Client: The target is S-adenosylmethionine decarboxylase proenzyme from a Chloroflexota bacterium, and the chain shown may be one domain of it. The enzyme supplies decarboxylated S-adenosylmethionine for making polyamines. The binder is a 93-residue minibinder. Both starting sequences follow.

Target: MPNRSEMLMNLGEHYICDLSGCDPALLFDSKRAKALFTQAVRKSGLTIVDEGYYEFSPHGFTCFLLLAESHASLHAWPEYGYCAVDLFTCNLDFDSQPLLHTLKDLFGCRHASMRRIERQGLLKPEALKEMA
Starting binder: GRRLSDRSIRRARRFVRAIEASQRETYERFIEQGLVPPDQADSAFAATTAVAFKIALKHAGDPELRRELARDYKQAEILVAERIAERRRRRRS

Folding the sequences together gives this model.
Amino acid sequence: MPNRSEMLMNLGEHYICDLSGCDPALLFDSKRAKALFTQAVRKSGLTIVDEGYYEFSPHGFTCFLLLAESHASLHAWPEYGYCAVDLFTCNLDFDSQPLLHTLKDLFGCRHASMRRIERQGLLKPEALKEMA
Amino acid sequence: GRRLSDRSIRRARRFVRAIEASQRETYERFIEQGLVPPDQADSAFAATTAVAFKIALKHAGDPELRRELARDYKQAEILVAERIAERRRRRRS
């Protein structure tokens, strides 16, 4: 584990996934698509505490999963065959590749990409006091 | 001391805001490529914020935190409605 900044901490790994060329029929079925997203996250060893969603008319939806100390979300545009997925997890040993492959397969996507972002902007409590 | 659930919810609030900004950055690249209309991106991220605050409110134990989150949730719902209305106007141009 790298120790690059003692005053800034790595709170976890943030993954942004873009899924394109997905099967529109799967994305138009929002109940099934939400279940598939939840299944993929659970299979990756992440614990889901709660979930919420918002459905757009006439189609499309947003799903948010509260994880034990993190979160995941999916935004679906069925008319474009596109999903934007983001995941933040405090499990620094988490391997994101199986999740990416599962999502690509379940949604029938032609292309999937994932970008990892370290979250280094959150200060430890002691550092916050010193800044005040 | 603070209850564990309240601390987790406060982290989720900060992460929802950070996720919205980060998703917007990535999404701007796809908008430049013509894959997603900008008004739909704004609606989607506003909806995520509303859902995240609704969930955080459901798990908040502290009355003061609950009042703060309820205000944030109501504000987020207003933004969703505004973004949807803007999307309908932009669809005509």
């Amino acid at each position: 584990m790298p120790n690059r900044s003692e005053m800034l901490m790595n709170l976890g790994e943030h993954y942004i996934c873009d899924l394109s060329g997905c099967d529109p029929a799967l994305l138009f079925d929002s109940k099934r698509a939400k279940a598939l997203f939840t299944q993929a996250v659970r299979k990756s060893g992440l614990t889901i505490v709660d979930e919420g969603y918002y459905e757009f008319s006439p189609h499309g939806f947003t799903c948010f999963l509260l994880l034990a100390e993190s979160h995941a979300s999916l935004h679906a545009w069925p008319e474009y065959g596109y999903c934007a997925v983001d995941l933040f997890t405090c499990n620094l040993d988490f391997d994101s590749q199986p999740l990416l492959h599962t999502l690509k397969d379940l949604f029938g996507c032609r292309h999937a990409s994932m970008r990892r972002i370290e979250r280094q902007g959150l200060l430890k409590p002691e550092a916050l006091k010193e800044m005040a | 001391g603070r209850r564990l659930s309240d601390r987790s919810i406060r982290r989720a609030r900060r992460f929802v805001r950070a996720i919205e900004a980060s998703q917007r950055e990535t999404y701007e690249r796809f908008i430049e490529q013509g894959l997603v209309p900008p008004d739909q991106a704004d609606s989607a991220f506003a909806a995520t914020t509303a859902v995240a605050f609704k969930i955080a409110l459901k798990h908040a134990g502290d009355p003061e935190l609950r009042r703060e989150l309820a205000r944030d949730y109501k504000q987020a719902e207003i933004l969703v409605a505004e973004r949807i209305a803007e999307r309908r106007r932009r669809r005509r141009s």

What does the site look like?

Consultant: It is mostly a strand surface. Target F64 and L66 give it a greasy centre, with the acids D50 and E51 beside them. Target W77, Y80 and Y82 form an aromatic area, and H14, D18, D86, R115 and R119 add polar and charged groups. The binder covers this with helices 1 and 2, while helix 3 adds a little at the edge. At the start, binder I55 packs on F64 and L66, K58 forms a salt bridge with D50, and V36, P37 and Q40 meet the aromatics. The structures are computer models, and each shift in binding is likewise a computed prediction that no experiment has confirmed.

Client: The first step combines I19F in helix 1 with T48K in helix 2. How do these changes affect predicted affinity?

Consultant: No discernible effect is predicted, so the parent stays as it is. I19 packs on target H14, H71 and D86, but F19 keeps only H14. T48 packs on and hydrogen-bonds to target H75; K48 instead packs on T62, hydrogen-bonds to S73 and forms a salt bridge with D86. The new charge pair may offset the lost packing.

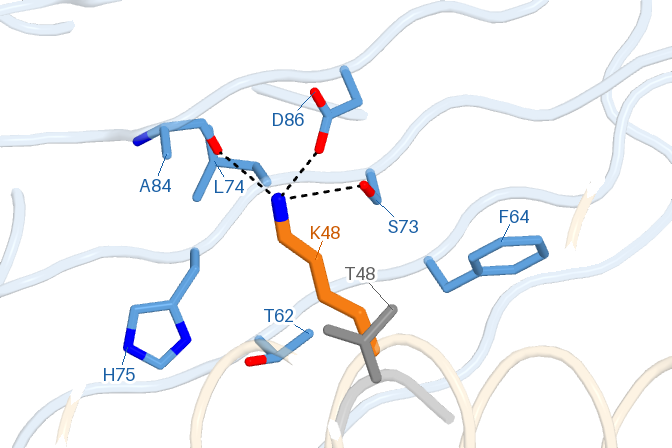
Close-up of T48K, with the old side chain in gray, the new one in orange and target residues including S73, H75 and D86 in blue. Dashes in these pictures mark polar contacts in a single prediction; the description keeps to bonds found in a majority of the models.

Client: Next come T26D in helix 1 and A52Y in helix 2. How does this variant fare against the parent?

Consultant: About equally, by prediction, and neither change is kept. T26 sits only lightly against target I16, D18 and R115, and D26 is just as loosely placed near I16 and I117. A52 packs on target F64; Y52 reaches L66 as well. But the binder shifts in the model, and Y27 loses its packing on W77, which may cancel the gain.

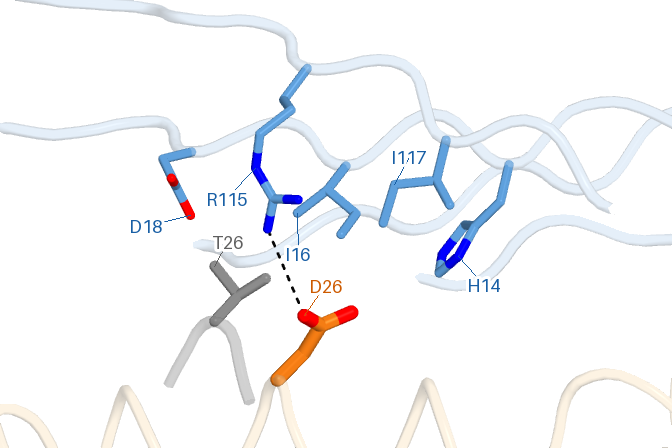
Close-up of T26D beside target residues H14, I16, D18, R115 and I117.

Client: The following step pairs A41Y with K58F, both in helix 2. What is the predicted consequence?

Consultant: Decline. The parent is unchanged. A41 makes only slight contact with target W77, while K58 holds a salt bridge with target D50. The model gives no reliable placement for the variant, so there are no new contacts to read. Phenylalanine has no charge to offer D50, which may contribute, though A41Y could matter too.

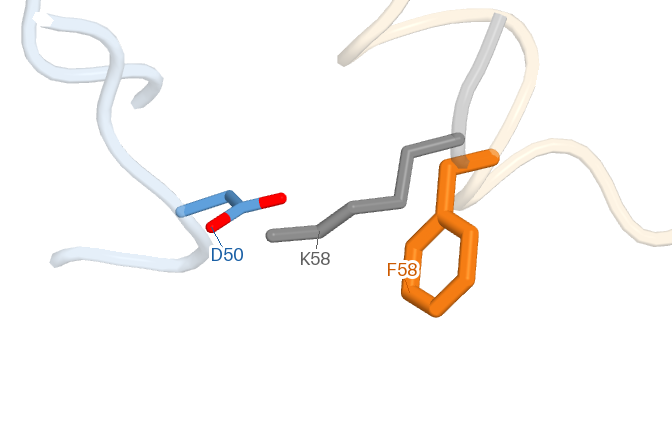
Close-up of K58F beside target residue D50.

Client: Now S22D and R29H, both in helix 1. Do they reduce the predicted affinity?

Consultant: No, they are predicted to raise it, and both carry forward into a new parent. S22 has only loose contact with the target, whereas D22 forms a salt bridge with target R119. R29 sits near target R115, like charge facing like; H29 packs on I16 and R115 and hydrogen-bonds to D18 and R115. Better-matched charge is a likely reason, although the binder also shifts and Y27 again loses W77. The step cannot divide the credit.

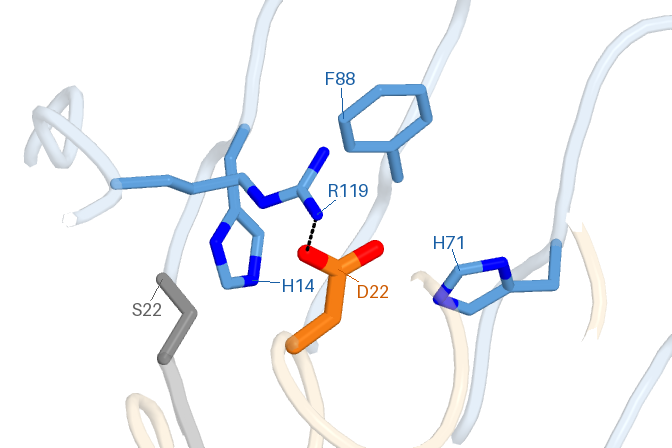
Close-up of S22D, with the old binder laid onto the new pose, beside target residues H14, H71, F88 and R119.

Client: From that parent, take P37V in the loop and I55K in helix 2. Is the predicted binding tighter, looser or the same?

Consultant: Much looser, so the parent holds. P37 packs on target Y80, and I55 packs on target D50, E51, F64 and L66. With both replaced, the predicted complex is too uncertain to show what V37 or K55 touches. Lysine might seem suited to the nearby acids, but a charged chain probably sits poorly against F64 and L66. P37V may share the blame.

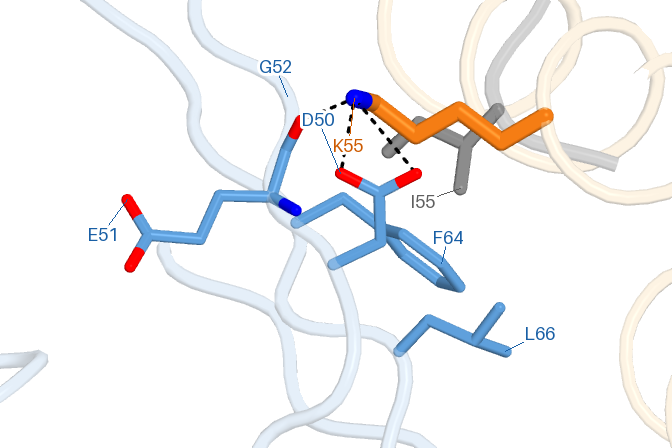
Close-up of I55K beside target residues D50, E51, G52, F64 and L66.

Client: V51F and I55N come next, one turn apart in helix 2. Is this variant expected to bind better or worse than the parent?

Consultant: Far worse than the parent, which is retained. V51 packs on target G52, Y53 and F64, next to the I55 contacts. Again the model settles on no dependable arrangement. Asparagine is polar and smaller than isoleucine, so it probably gives F64 and L66 less to pack against. Whether the larger F51 also crowds the site can't be separated here.

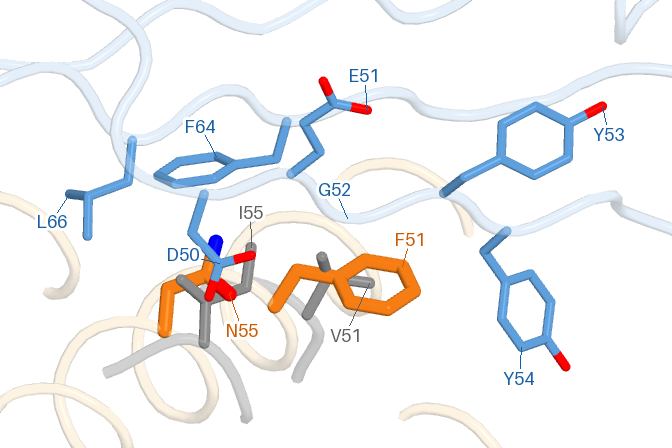
Close-up of V51F and I55N beside target residues including G52, Y53, F64 and L66.

Client: Then S43Y and I55R, also in helix 2. What is their predicted effect on affinity?

Consultant: A large decrease, and neither is adopted. S43 packs on target F56, while I55 covers F64 and L66 beside the two acids. The variant's pose can't be trusted, so the fate of those contacts is unknown. Arginine, like lysine, brings charge to a mainly greasy spot, a plausible cause that S43Y clouds.

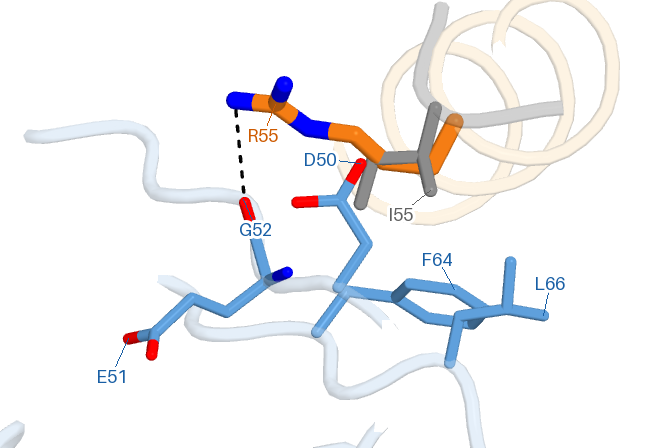
Close-up of I55R beside target residues D50, E51, G52, F64 and L66.

Client: What about Y27T in helix 1 with I55N in helix 2? How does the pair fare against the parent, briefly?

Consultant: Much worse, according to the prediction; the parent remains. Y27 has no steady target contact in this parent, whereas I55 has its full set. No trustworthy bound arrangement emerges for the variant. Since Y27 contributes little directly, the loss of greasy packing at 55 is the likelier cause, but it isn't proven.

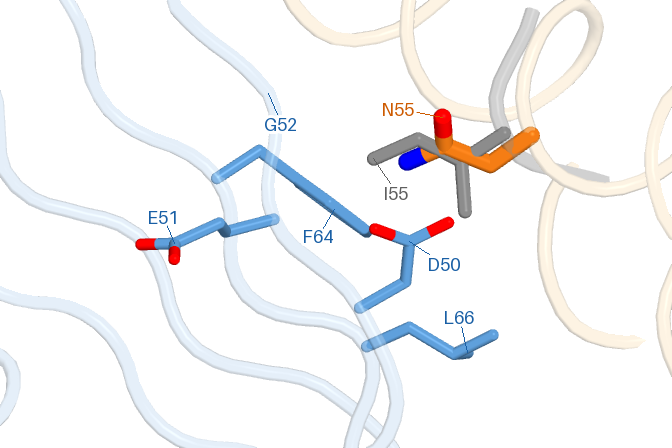
Close-up of I55N, with the variant laid onto the earlier design's pose, beside target residues D50, E51, G52, F64 and L66.

Client: Two more helix 1 changes: A21M and F30Y. A verdict on the predicted consequence?

Consultant: None. The parent is kept. A21 has no steady contact with the target, and neither does M21. F30 packs on target A84, and Y30 does the same. The added hydroxyl makes no recorded hydrogen bond, which fits the flat result.

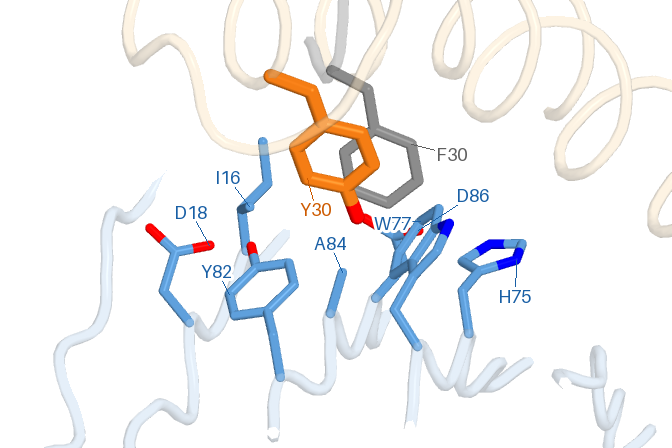
Close-up of F30Y beside target residues including H75, W77, Y82 and A84.

Client: Does combining Y27N in helix 1 with K58Y in helix 2 reduce the predicted affinity?

Consultant: Yes, by a wide margin, and the parent stands. Y27 makes no steady contact, but K58 has its salt bridge with target D50. The model can't position the variant with confidence. Tyrosine, like the phenylalanine tried earlier, cannot replace lysine's positive charge. That is a reasonable inference, with Y27N still a possible contributor.

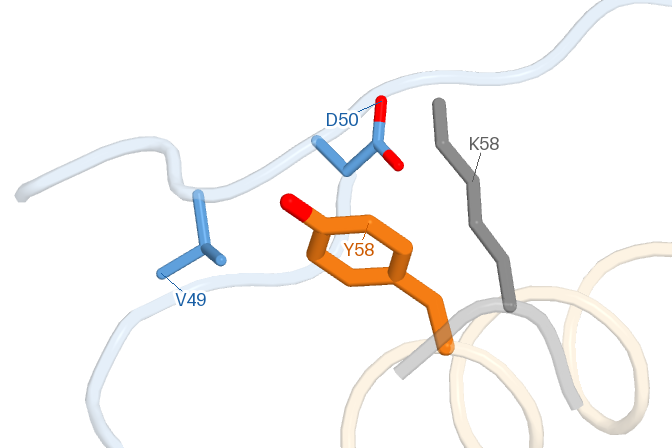
Close-up of K58Y, with the variant laid onto the earlier design's pose, beside target residues V49 and D50.

Client: Next, I19V in helix 1 and A52V in helix 2. Tighter, looser or the same, by prediction?

Consultant: Much tighter, and both changes join the parent. I19 packs on target H71; V19 keeps that and adds F64. A52 and V52 both pack on F64. Elsewhere, F15 gains L66, and Q23 gains hydrogen bonds to S73 and H75, while V51 loses F64 and I55 loses D50. Compact greasy side chains seem to suit the area around F64, but the pair can't be split.

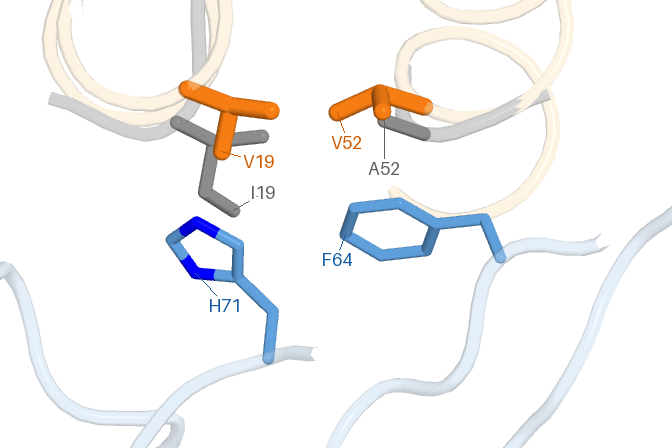
Close-up of I19V and A52V beside target residues F64 and H71.

Client: With those in place, T26L goes into helix 1 and V51L into helix 2. Would this variant be expected to bind better or worse than the parent?

Consultant: Better than the parent, so both are carried forward. T26 packs on target D86 and hydrogen-bonds to H14 and D86; L26 swaps those bonds for packing on I16, H75 and D86. L51 keeps V51's contacts with G52 and Y53 and adds F64. Q23 loses its bonds to S73 and H75, so the wider greasy contact may outweigh some lost polar ones.

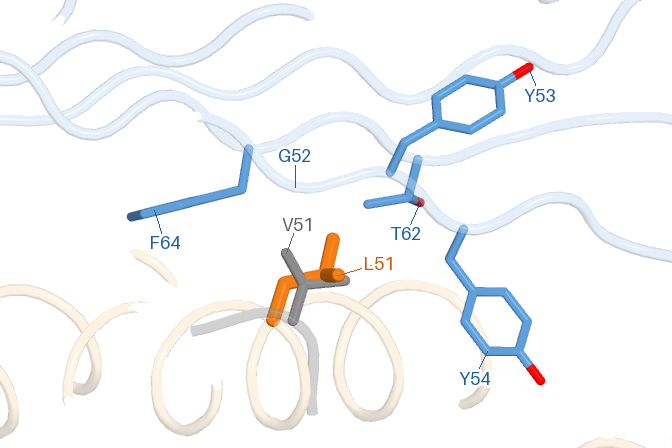
Close-up of V51L beside target residues G52, Y53, Y54, T62 and F64.

Client: Now V36A in the loop and Q40K at the start of helix 2. What do they do to predicted affinity?

Consultant: They lower it greatly, and the parent is untouched. V36 packs on target W77, Y80 and Y82, but A36 keeps only W77. Q40 packs on W77 and hydrogen-bonds to W77 and Y80; K40 keeps the packing, loses both bonds and gains a salt bridge with E79. That new charge pair apparently doesn't make up for the rest.

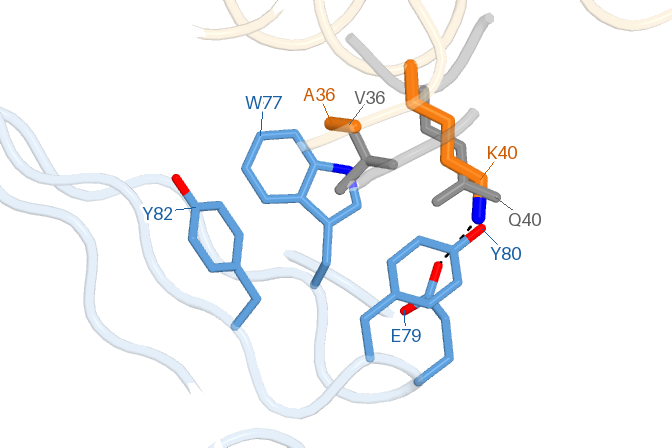
Close-up of V36A and Q40K beside target residues W77, E79, Y80 and Y82.

Client: G1S at the binder's first residue comes with F15V in helix 1. How does the variant fare, in short?

Consultant: Far worse than the parent, as modelled, so nothing changes. Residue 1 has no steady target contact as either glycine or serine. F15 packs on target F64 and L66, while V15 has no steady contact at all. The smaller side chain probably leaves that greasy surface uncovered, making F15V the likelier cause.

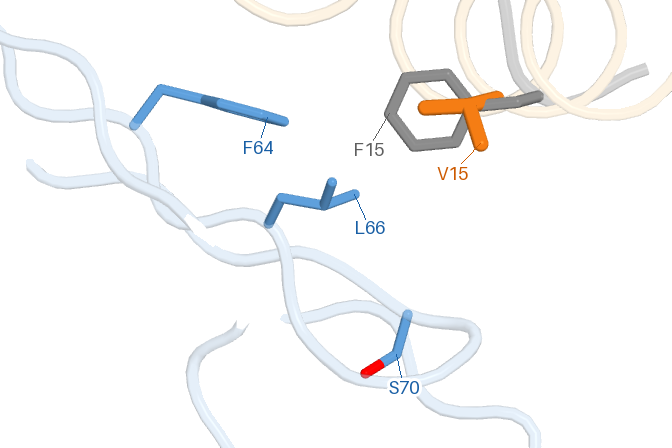
Close-up of F15V beside target residues F64, L66 and S70.

Client: V36A returns, this time with R10I in helix 1. The predicted consequence?

Consultant: Decline, and a steep one; the parent is kept. Residue 10 has no steady target contact before or after. A36 again keeps W77 but loses Y80 and Y82. Q23 regains hydrogen bonds to target S73 and H75, yet the prediction is still poor. Two different partners with the same result point towards lost packing at 36, without isolating it.

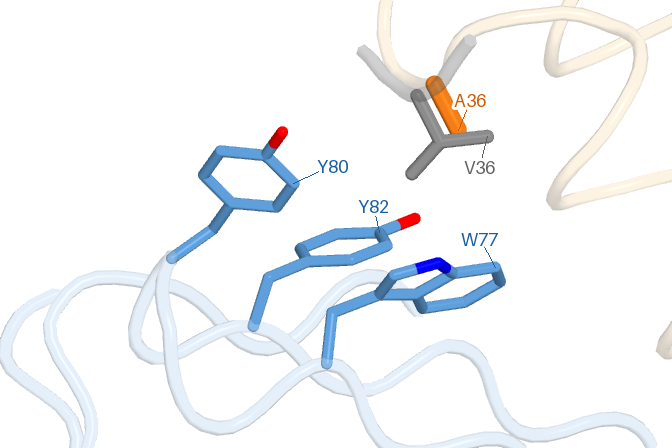
Close-up of V36A beside target residues W77, Y80 and Y82.

Client: Do P37L in the loop and R88T in helix 3 reduce the predicted affinity?

Consultant: Yes, they reduce it, and the parent is retained. P37 packs on target Y80, but L37 makes no steady contact. Residue 88 has none either way. V36 also loses Y82, and Q40 loses its hydrogen bond to W77. Greasiness alone evidently doesn't preserve the contact at 37, where proline may help hold the loop.

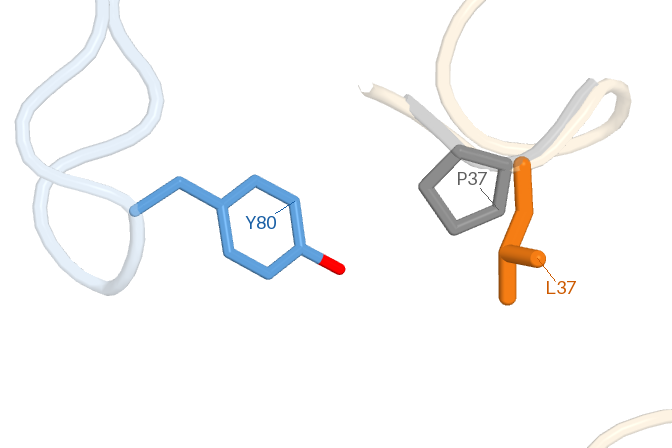
Close-up of P37L beside target residue Y80.

Client: Consider D22S in helix 1 with L35R in the loop. Is the predicted result tighter, looser or the same?

Consultant: Looser, and neither is taken up. D22 packs on target H14, H71 and R119, hydrogen-bonds to H71 and forms a salt bridge with R119. S22 keeps only H14. L35 and R35 both pack on target Y82. Losing the charge pair at 22 is a plausible reason, though L35R may also matter.

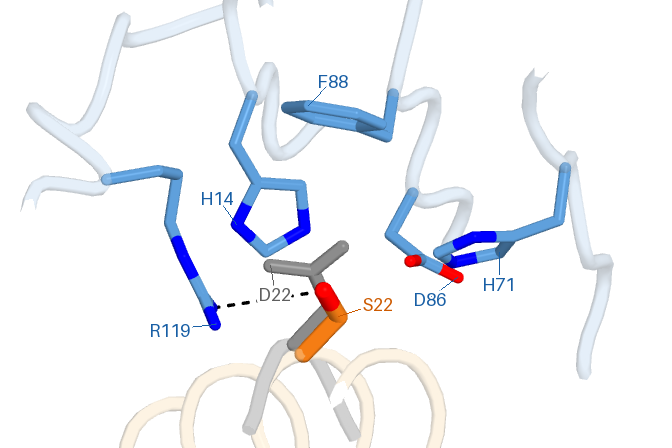
Close-up of D22S beside target residues H14, H71, D86, F88 and R119.

Client: And S5I with F30V, both in helix 1: better or worse than the parent, by prediction?

Consultant: Better than the parent, and both are kept. Residue 5 has no steady target contact before or after. F30 packs on target H75, W77, Y82 and A84; V30 keeps only W77 and Y82. Q23 regains bonds to S73 and H75, and L26 gains V85 but loses H75. The contacts don't clearly explain the gain.

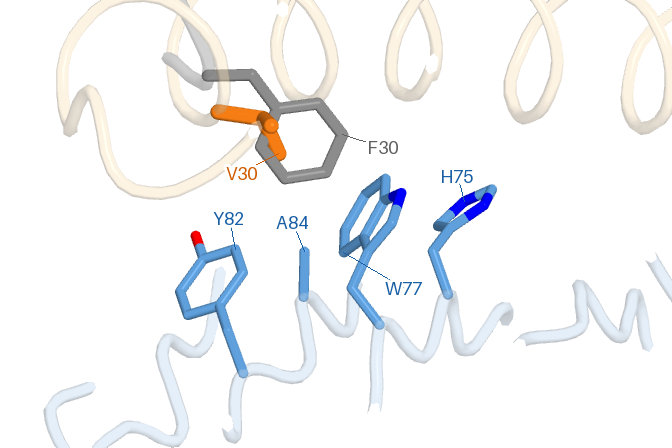
Close-up of F30V beside target residues H75, W77, Y82 and A84.

Client: Which design does that leave in front?

Consultant: This one, the overall best, predicted to bind far better than the start. It carries S5I, I19V, S22D, T26L, R29H, F30V, V51L and A52V.

Final binder: GRRLIDRSIRRARRFVRAVEADQRELYEHVIEQGLVPPDQADSAFAATTALVFKIALKHAGDPELRRELARDYKQAEILVAERIAERRRRRRS

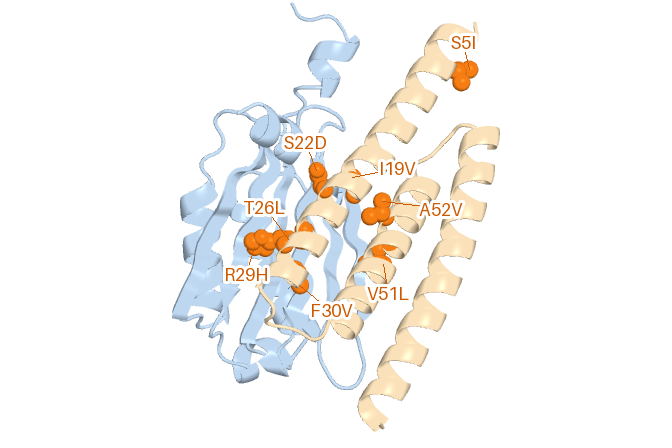
The whole final complex, with the target in pale blue, the binder in pale orange and the side chains that differ from the start as orange spheres.

Client: So what does this target want from a binder?

Consultant: The predictions favor greasy side chains over target F64 and L66: F15, V19, V52 and I55. Polar or charged replacements at 55 do badly every time, though always alongside another change. Shrinking F15 also looks costly. L51 belongs to the same helix 2 face, packing on G52 and Y53 in the final model, and L26 covers I16, V85 and D86.

Charge should match its surroundings. K58 pairs with target D50, and both aromatic replacements accompany losses. D22 pairs with R119, and H29 hydrogen-bonds to D18 where an arginine once sat near R115.

Around W77, Y80 and Y82, the predictions favor keeping V36, P37 and Q40. Avoid trimming 36 to alanine, replacing the proline, or trading Q40 for lysine, bearing in mind that none was tested alone. Positions 30 and 48 look more forgiving: tyrosine or valine at 30, and lysine at 48, appear in variants predicted to hold level or improve.

Finally, don't judge a design by one new bond. Q23's hydrogen bonds to S73 and H75 appear in variants predicted to be better and in one predicted to be far worse.